# Editing a minibinder against a Persephonella OmpH family protein

The target was an OmpH family outer membrane protein from Persephonella.

Target sequence: MRRLFFMFTFLIIFTGVSYGQNVAYLDIQKVMNMSKEGLKYKEEIKEKIRYYEEKVKELENKIAEIEKQLESPVLSEEGRKKKSEEKRKLERELSRIEQEANEELSKMKAEAEQKLVKKIIEVVKDYSEKNNIDLVFIGGMYSGVLYASPKIDITDEIIKRMGEGEK

Starting minibinder sequence: SMLEFVAGNPDRVRFYIKNLVRRIKRSGGDLAKAQALEKEAMEALDKLPPQGADLDPEEAEETDALDEKVMALARKLEEIAARQ

In silico complex, binder last:
């Protein structure tokens, strides 16, 4: 009687289930910079920079040619005035192009970051649901995460999955 | 600021710095000083690690210092450009 009761008590204790929460760590900056989609946006921005650099170079070459002509001692006063006015017109156009480039590149960066964050959230959510992850901490200088072991770091897996299903 | 996240987009920062120097040249500012600041900024940008590289704490601190140096140099260029 007492031994059977003791075995029953031991069995009840042994059926206890431990509940814990699964957490992960994500370096979101690394995902943005190293993912296929992130690299695609960086290449688009780089191509736009090349476009504006070419436009700026063309205007700079025209301005430099006029500056060389203005150094001539044989240039008439009327010819000097016309070339100076042409130079000023080109300088205003160059300034306009530089302002346009600044605005466009800033817009492209902001739009790329918004799209990347949205995609990262979707991928992380899907991955977390399939892997029983309850909470994902993001890293960064001011994140409050002092340490995350490699075991809970899902950064590289999310980078890989950012490229899946992309067309 | 156009200078946010220098380590995150160095090509955009290079383009911005080049434009500042061009502006200083057009306005008759101190081009020699601007070109010296540009050279120093470009050298610092060339030392930045690839984006997303795995950095130990010492490498990360050096990268942050390079970022701050580039930002400070760009601000000096902005000041020169604004005086014109």
């Amino acid at each position: 009687m007492r031994r059977l009761f003791f075995m029953f008590t031991f069995l009840i204790i042994f059926t206890g289930v431990s509940y814990g929460q699964n957490v992960a760590y994500l370096d979101i900056q690394k995902v943005m910079n190293m993912s296929k989609e992130g690299l695609k946006y960086k290449e688009e921005i780089k191509e736009k920079i090349r476009y504006y650099e070419e436009k700026v170079k063309e205007l700079e070459n025209k301005i430099a040619e006029i500056e060389k002509q203005l150094e001539s001692p044989v240039l008439s006063e009327e010819g000097r005035k016309k070339k100076s006015e042409e130079k000023r017109k080109l300088e205003r156009e160059l300034s306009r192009i530089e302002q346009e480039a600044n605005e466009e590149l800033s817009k492209m960066k902001a739009e790329a970051e918004q799209k990347l964050v949205k995609k990262i959230i979707e991928v992380v959510k899907d991955y977390s649901e399939k892997n029983n992850i309850d909470l994902v901490f993001i890293g960064g200088m001011y994140s409050g995460v002092l340490y995350a072991s490699p075991k809970i770091d899902i950064t590289d897996e999310i980078i890989k999955r950012m490229g899946e299903g992309e067309k | 600021s156009m200078l946010e996240f220098v380590a995150g987009n160095p090509d955009r920062v290079r383009f911005y710095i080049k434009n500042l120097v061009r502006r200083i040249k057009r306005s008759g500012g101190d081009l020699a000083k601007a070109q010296a600041l540009e050279k120093e900024a470009m050298e610092a940008l060339d030392k930045l690690p690839p984006q997303g590289a795995d950095l130990d704490p010492e490498e990360a601190e050096e990268t942050d210092a390079l970022d701050e140096k580039v930002m400070a140099l760009a601000r000096k260029l902005e000041e020169i450009a604004a005086r014109q």

All structures and binding effects described here were computed, and none has been tested by experiment.

## Round 1: N19D and D54E

The starting design served as the template, the best design so far on which edits were made. Its Asn19, in helix 2, rested against target Glu98, and its loop residue Asp54 formed a salt bridge with target Lys30. By the model's reckoning, the N19D/D54E variant was a weaker binder than the template. It could not be placed reliably on the target. Asp19 may have repelled Glu98, but the edits' effects could not be separated.

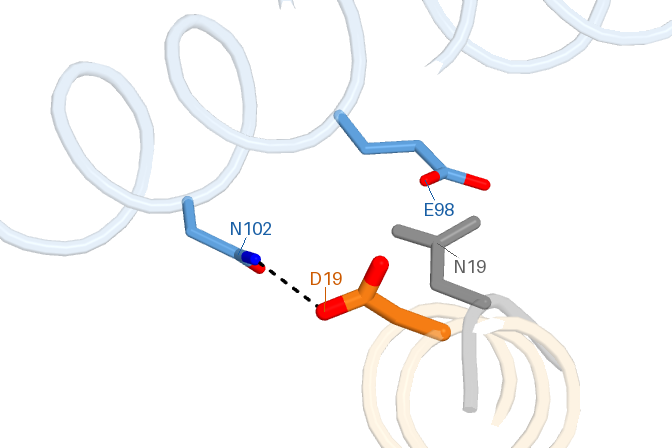
N19D near target Glu98 and Asn102, with the old side chain gray, the new one orange and target residues blue. The close-ups each come from a single predicted structure, whose polar contacts are dashed; a bond that most other predictions lack is treated as absent in the text.

## Round 2: R26E

Binder Arg26, in helix 2, touched target Glu91 and Leu94 and formed a salt bridge with Glu98. The R26E variant was predicted to bind less strongly. No dependable binding arrangement emerged, plausibly because the charge reversal turned attraction to these glutamates into repulsion.

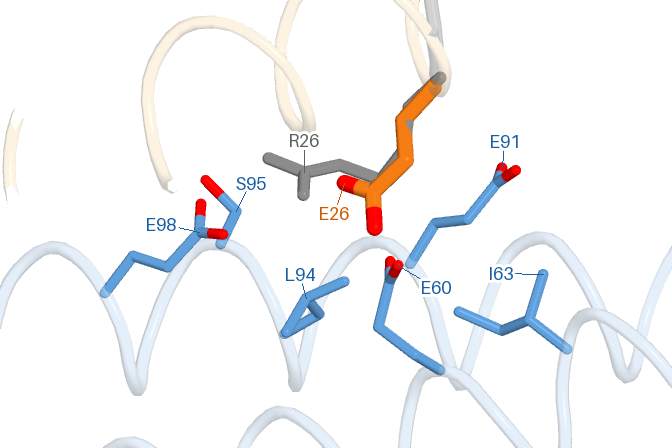
R26E overlaid on the template's pose, near target Glu91, Leu94 and Glu98.

## Round 3: R12L and F15I

In binder helix 2, Arg12 hydrogen-bonded to target Ser106 and lay against the similarly charged Lys109. Binder Phe15 nestled among target Ile49, Tyr52, Glu53, Ala101 and Leu105. In silico, the R12L/F15I variant's affinity declined relative to the template. Its position on the target was uncertain, and either edit could have been responsible.

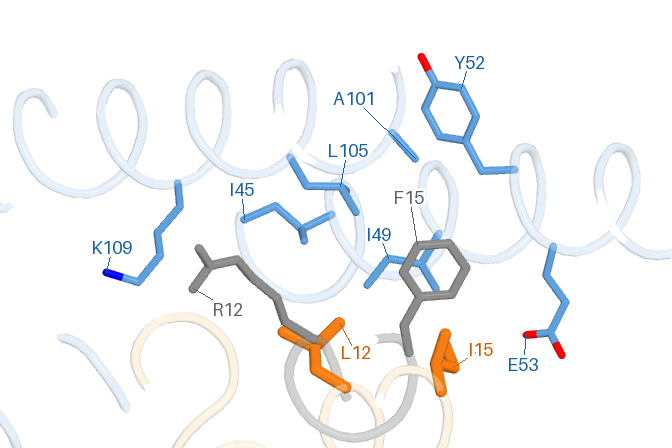
R12L and F15I near target Ile45, Ile49, Tyr52, Leu105 and Lys109.

## Round 4: Q51E and D64F

The binder's loop residue Gln51 hydrogen-bonded to target Lys42, while its Asp64, in helix 4, grazed target Met141. The binder with Q51E and D64F was predicted to roughly match the template, which was retained. Glu51 formed a salt bridge with Lys42, Phe64 found no lasting partner, and binder Met2 lost contact with target Asn102. An exposed salt bridge may have been worth little more than the hydrogen bond it replaced.

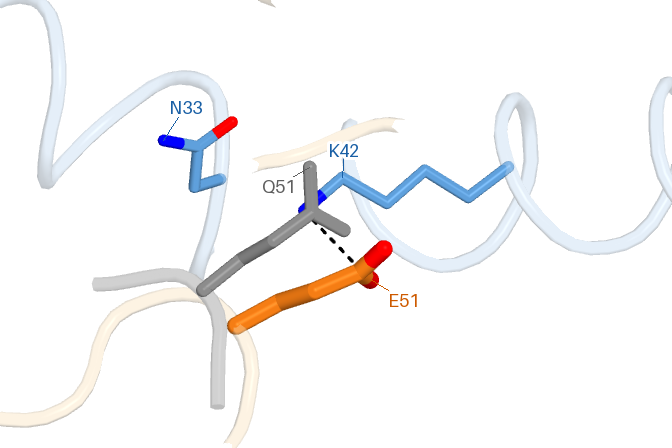
Q51E beside target Asn33 and Lys42.

## Round 5: D11E

Binder Asp11, in helix 2, only brushed target Lys46 and Ile49. The predicted consequence of D11E was weakened binding, with no trustworthy placement on the target. Glutamate kept the charge and added just one methylene group, and the contacts did not explain the loss.

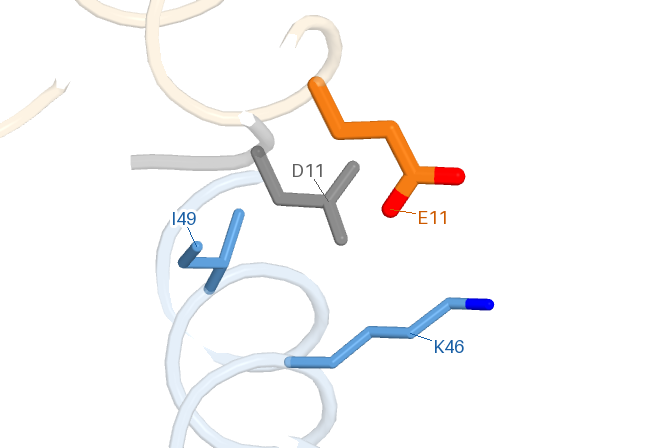
D11E beside target Lys46 and Ile49.

## Round 6: D54Q

This edit neutralized binder Asp54, the salt-bridge partner of target Lys30. Swapping in D54Q was expected to leave an about equally good binder, so the template stayed. Gln54 only skimmed Lys30, and binder Met2 lost contact with target Asn102. The salt bridge therefore appeared dispensable.

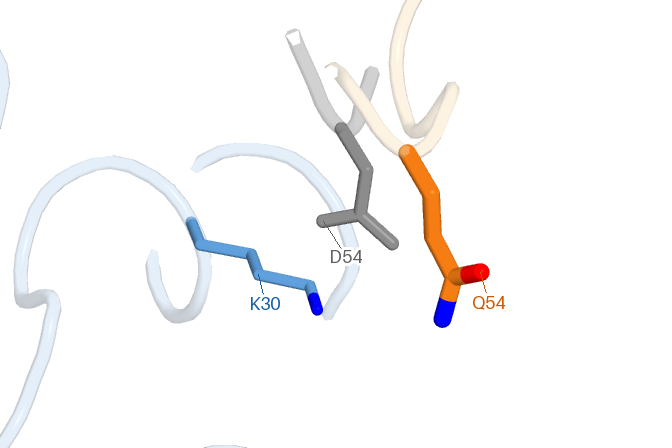
D54Q beside target Lys30.

## Round 7: M2Y

Binder Met2, in helix 1, leaned on target Asn102. By the model's reckoning, the M2Y variant was about as good a binder as the template, and it was not carried forward. Tyr2 touched the same residue, suggesting that the ring added little.

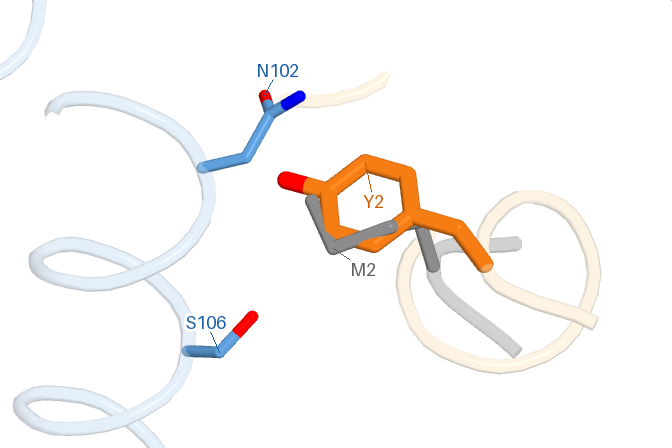
M2Y near target Asn102 and Ser106.

## Round 8: R22P

Binder Arg22, within helix 2, lay against target Val56 and Glu60. The R22P variant was expected to bind less strongly. Its modeled position was unreliable. Proline lacks both arginine's reach and the backbone hydrogen-bond donor a helix needs, so it may have removed contacts and distorted the helix.

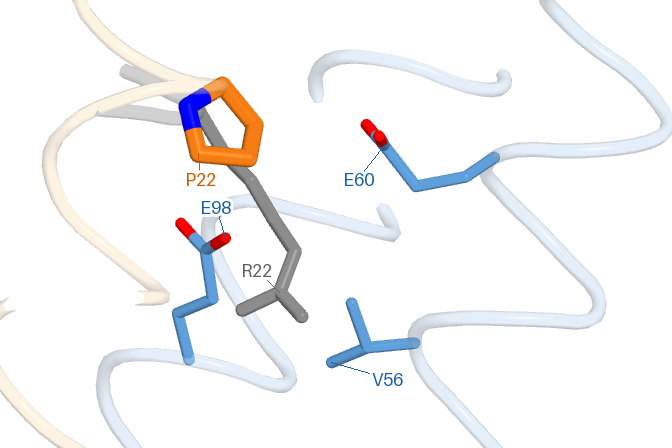
R22P overlaid on the template's pose, near target Val56, Glu60 and Glu98.

## Round 9: F15I

Binder Phe15, seated in the largely hydrophobic patch around target Ile49, Tyr52 and Leu105, was now edited alone. In silico, the F15I variant's affinity fell below the template's. No convincing complex emerged, perhaps because the smaller, branched isoleucine could not cover the ring's footprint. This edit could have accounted for round 3, leaving the effect of R12L unknown.

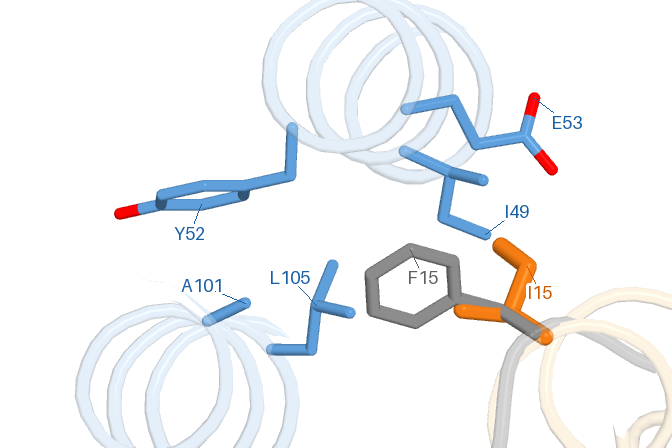
F15I overlaid on the template's pose, among target Ile49, Tyr52, Glu53, Ala101 and Leu105.

## Round 10: F15W

Here binder Phe15 gave way to a larger aromatic residue facing the same patch. The binder with F15W was predicted to underperform the template. It too lacked a well-defined placement. Together with F15I, this suggested that the site selected for phenylalanine's size and shape as well as its hydrophobicity.

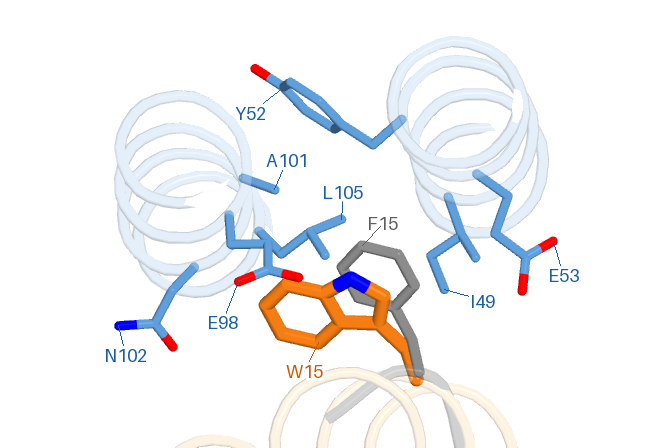
F15W overlaid on the template's pose, near target Ile49, Tyr52, Ala101 and Leu105.

## Round 11: R23Q and Q51T

Binder Arg23, in helix 2, had no consistent target partner, while binder Gln51 hydrogen-bonded to target Lys42. The computed consequence of R23Q with Q51T was greatly strengthened binding, and this variant became the template.

Thr51 kept the hydrogen bond and also met target Asn33, while Gln23 lightly touched target Glu98. Binder Arg12 and Tyr16 gained contacts with target Leu105 and Asn102, respectively, although binder Lys18 lost its salt bridge to target Glu53. The interface may have settled into a closer fit, but neither edit could be credited alone.

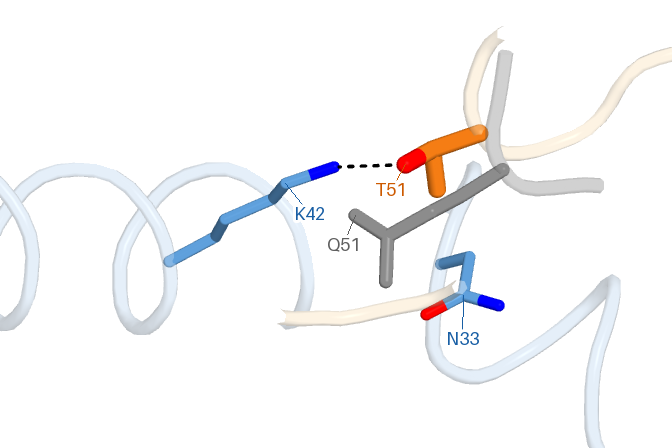
Q51T beside target Asn33 and Lys42.

## Round 12: R12I

Binder Arg12 now lay against target Leu105 and Lys109, still holding two positive charges close together. Swapping in R12I was expected to make a far stronger binder, and the edit joined the template.

Ile12 kept both contacts and added target Ile45. Binder Phe5 and Ala7 gained backbone hydrogen bonds to Lys109, and binder Met2 reached target Glu103. Isoleucine likely suited the hydrophobic surface, while removing the positive charge may have let Lys109 approach the binder's backbone.

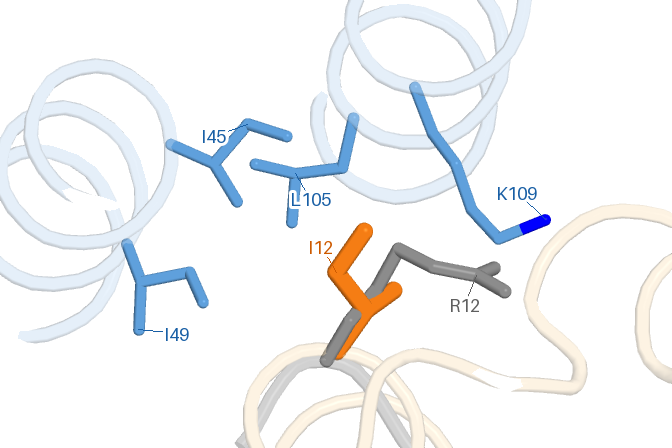
R12I among target Ile45, Ile49, Leu105 and Lys109.

## Round 13: I12V

This edit trimmed one carbon from binder Ile12, which touched target Ile45, Leu105 and Lys109. By the model's reckoning, the I12V variant was a far weaker binder than the template. Val12 made only glancing contact with target Ile45, Ile49 and Leu105, and a regained hydrogen bond between binder Thr51 and target Lys42 did not compensate. Being uncharged was apparently insufficient here: the side chain also had to fill the space.

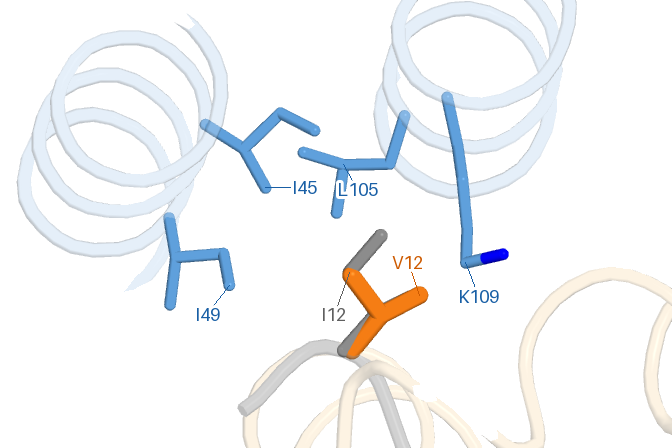
I12V among target Ile45, Ile49, Leu105 and Lys109.

## Round 14: F5V and N19M

Binder Phe5, in helix 1, made a backbone hydrogen bond to target Lys109. Binder Asn19 touched target Glu98 and hydrogen-bonded to Asn102. The F5V/N19M variant was predicted to bind about as strongly, and the template was unchanged.

Val5 kept the backbone bond and met target Ser106, while Met19 touched Glu98 and Asn102 without the hydrogen bond. Binder Met2 and Arg26 lost contact with target Glu103 and Ser95, respectively. Small gains and losses may have canceled.

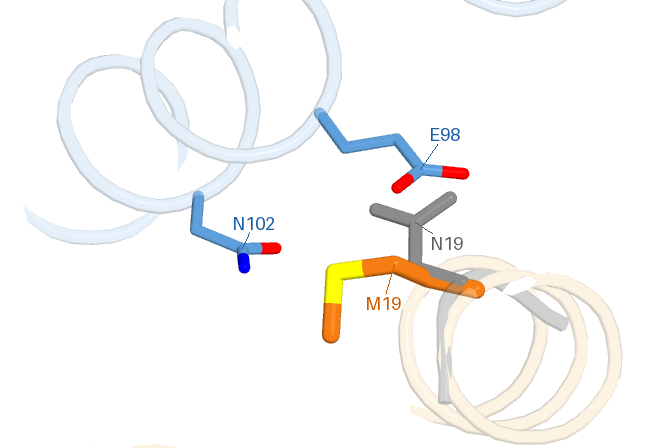
N19M beside target Glu98 and Asn102.

## Round 15: F5R

Binder Phe5 held target Lys109 through a backbone bond, while its ring had no steady partner. In silico, the F5R variant's affinity improved over the template, and the edit was kept. Arg5 preserved that bond, formed a salt bridge with target Glu103, and lay against target Ser106 with a hydrogen bond. Its long, positive side chain seemingly engaged polar groups that phenylalanine could not.

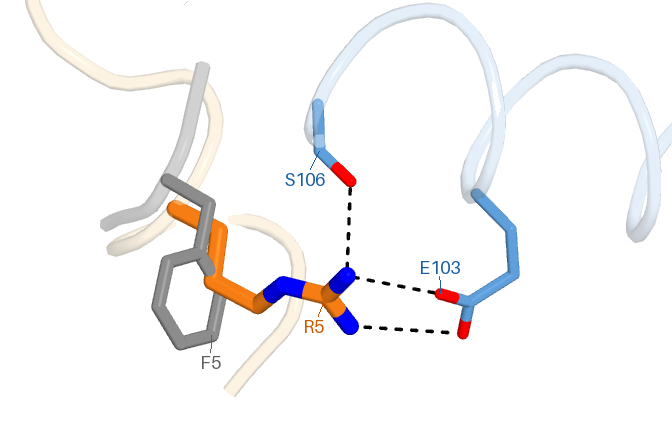
F5R beside target Glu103 and Ser106.

## Round 16: A60V

Binder Ala60, in helix 4, sat against target Met141. The binder with A60V roughly matched the template in the predictions and was not adopted. Val60 had no persistent target contact, suggesting that this interaction contributed little.

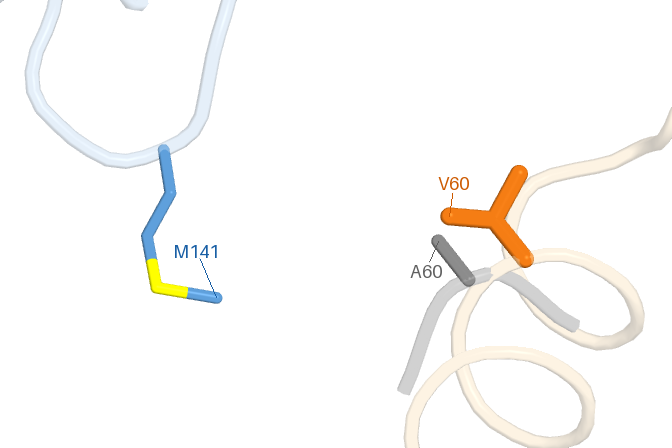
A60V near target Met141.

## Round 17: G8L

Binder Gly8, in the loop before helix 2, made faint contact with target Lys109. The modeled consequence of G8L was weakened binding. Leu8 found no stable partner, and binder Arg5 lost its backbone hydrogen bond to Lys109. Glycine's conformational freedom may have allowed the turn that positioned this bond.

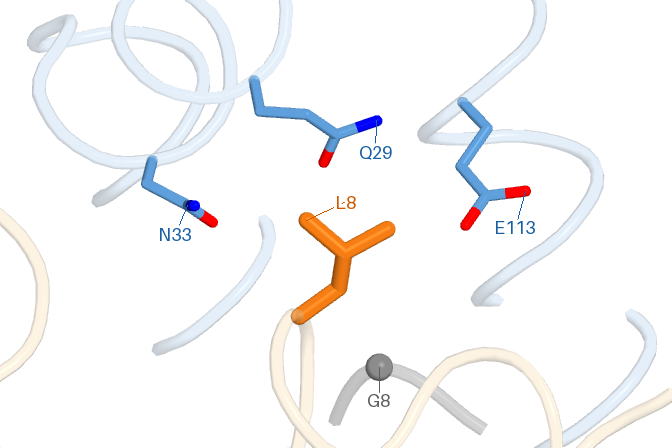
G8L with the template overlaid on the variant's pose, near target Gln29, Asn33 and Glu113.

## Round 18: R26E

In this template, binder Arg26 touched target Glu91 and Ser95 and paired with Glu98. Swapping in R26E was expected to leave a weaker binder. Unlike in round 2, the variant could be placed, but Glu26 merely grazed Glu91, the salt bridge vanished, and binder Arg22 lost contact with target Glu60. Charge repulsion was again the likely cause.

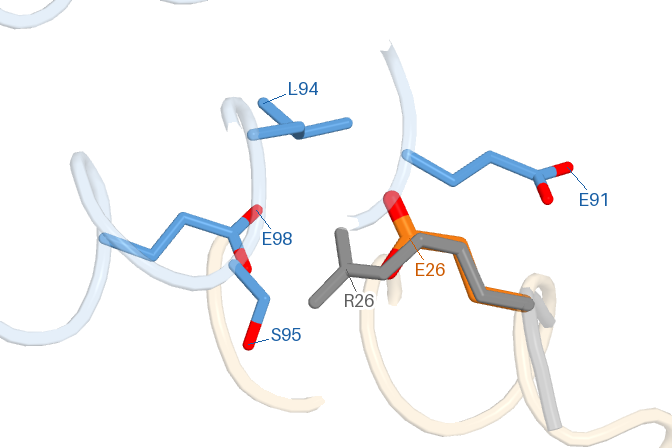
R26E near target Glu91, Leu94, Ser95 and Glu98.

## What the target wants from a binder

The top-ranked variant carried F5R, R12I, R23Q and Q51T, and was predicted to bind far better than the start, with a confidently modeled interface.

Final sequence: SMLERVAGNPDIVRFYIKNLVRQIKRSGGDLAKAQALEKEAMEALDKLPPTGADLDPEEAEETDALDEKVMALARKLEEIAARQ

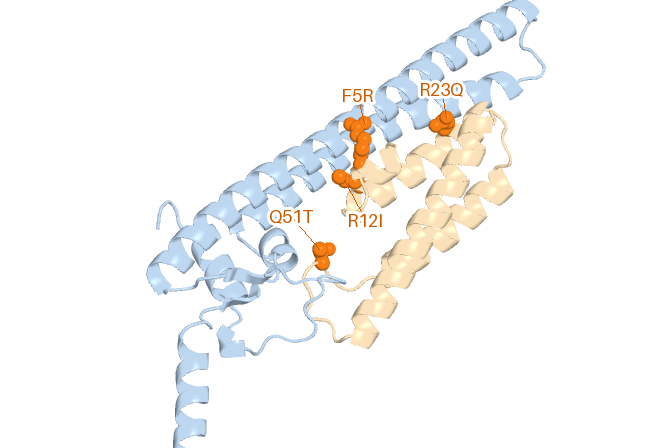
The final complex, with the target pale blue, the binder pale orange and side chains that differ from the start as orange spheres.

The predictions favored an interface carried by binder helix 2, with closely fitted hydrophobic side chains: Ile12 against target Ile45 and Leu105, and Phe15 among target Ile49, Tyr52, Ala101 and Leu105. Farther along, they favored binder Arg22 and Arg26 facing the target's acidic Glu60, Glu91 and Glu98.

Beside this core, the models preferred binder Arg5 for reaching target Glu103 and Ser106, and Gly8 in the binder loop whose backbone met target Lys109. Binder Gln23 and Thr51 were favored as a pair, while the edits tried at binder positions 2 and 60, and D54Q, made little difference.

The predictions argued against arginine or valine at binder position 12, isoleucine or tryptophan at 15, glutamate at 11 or 26, proline at 22 and leucine at 8.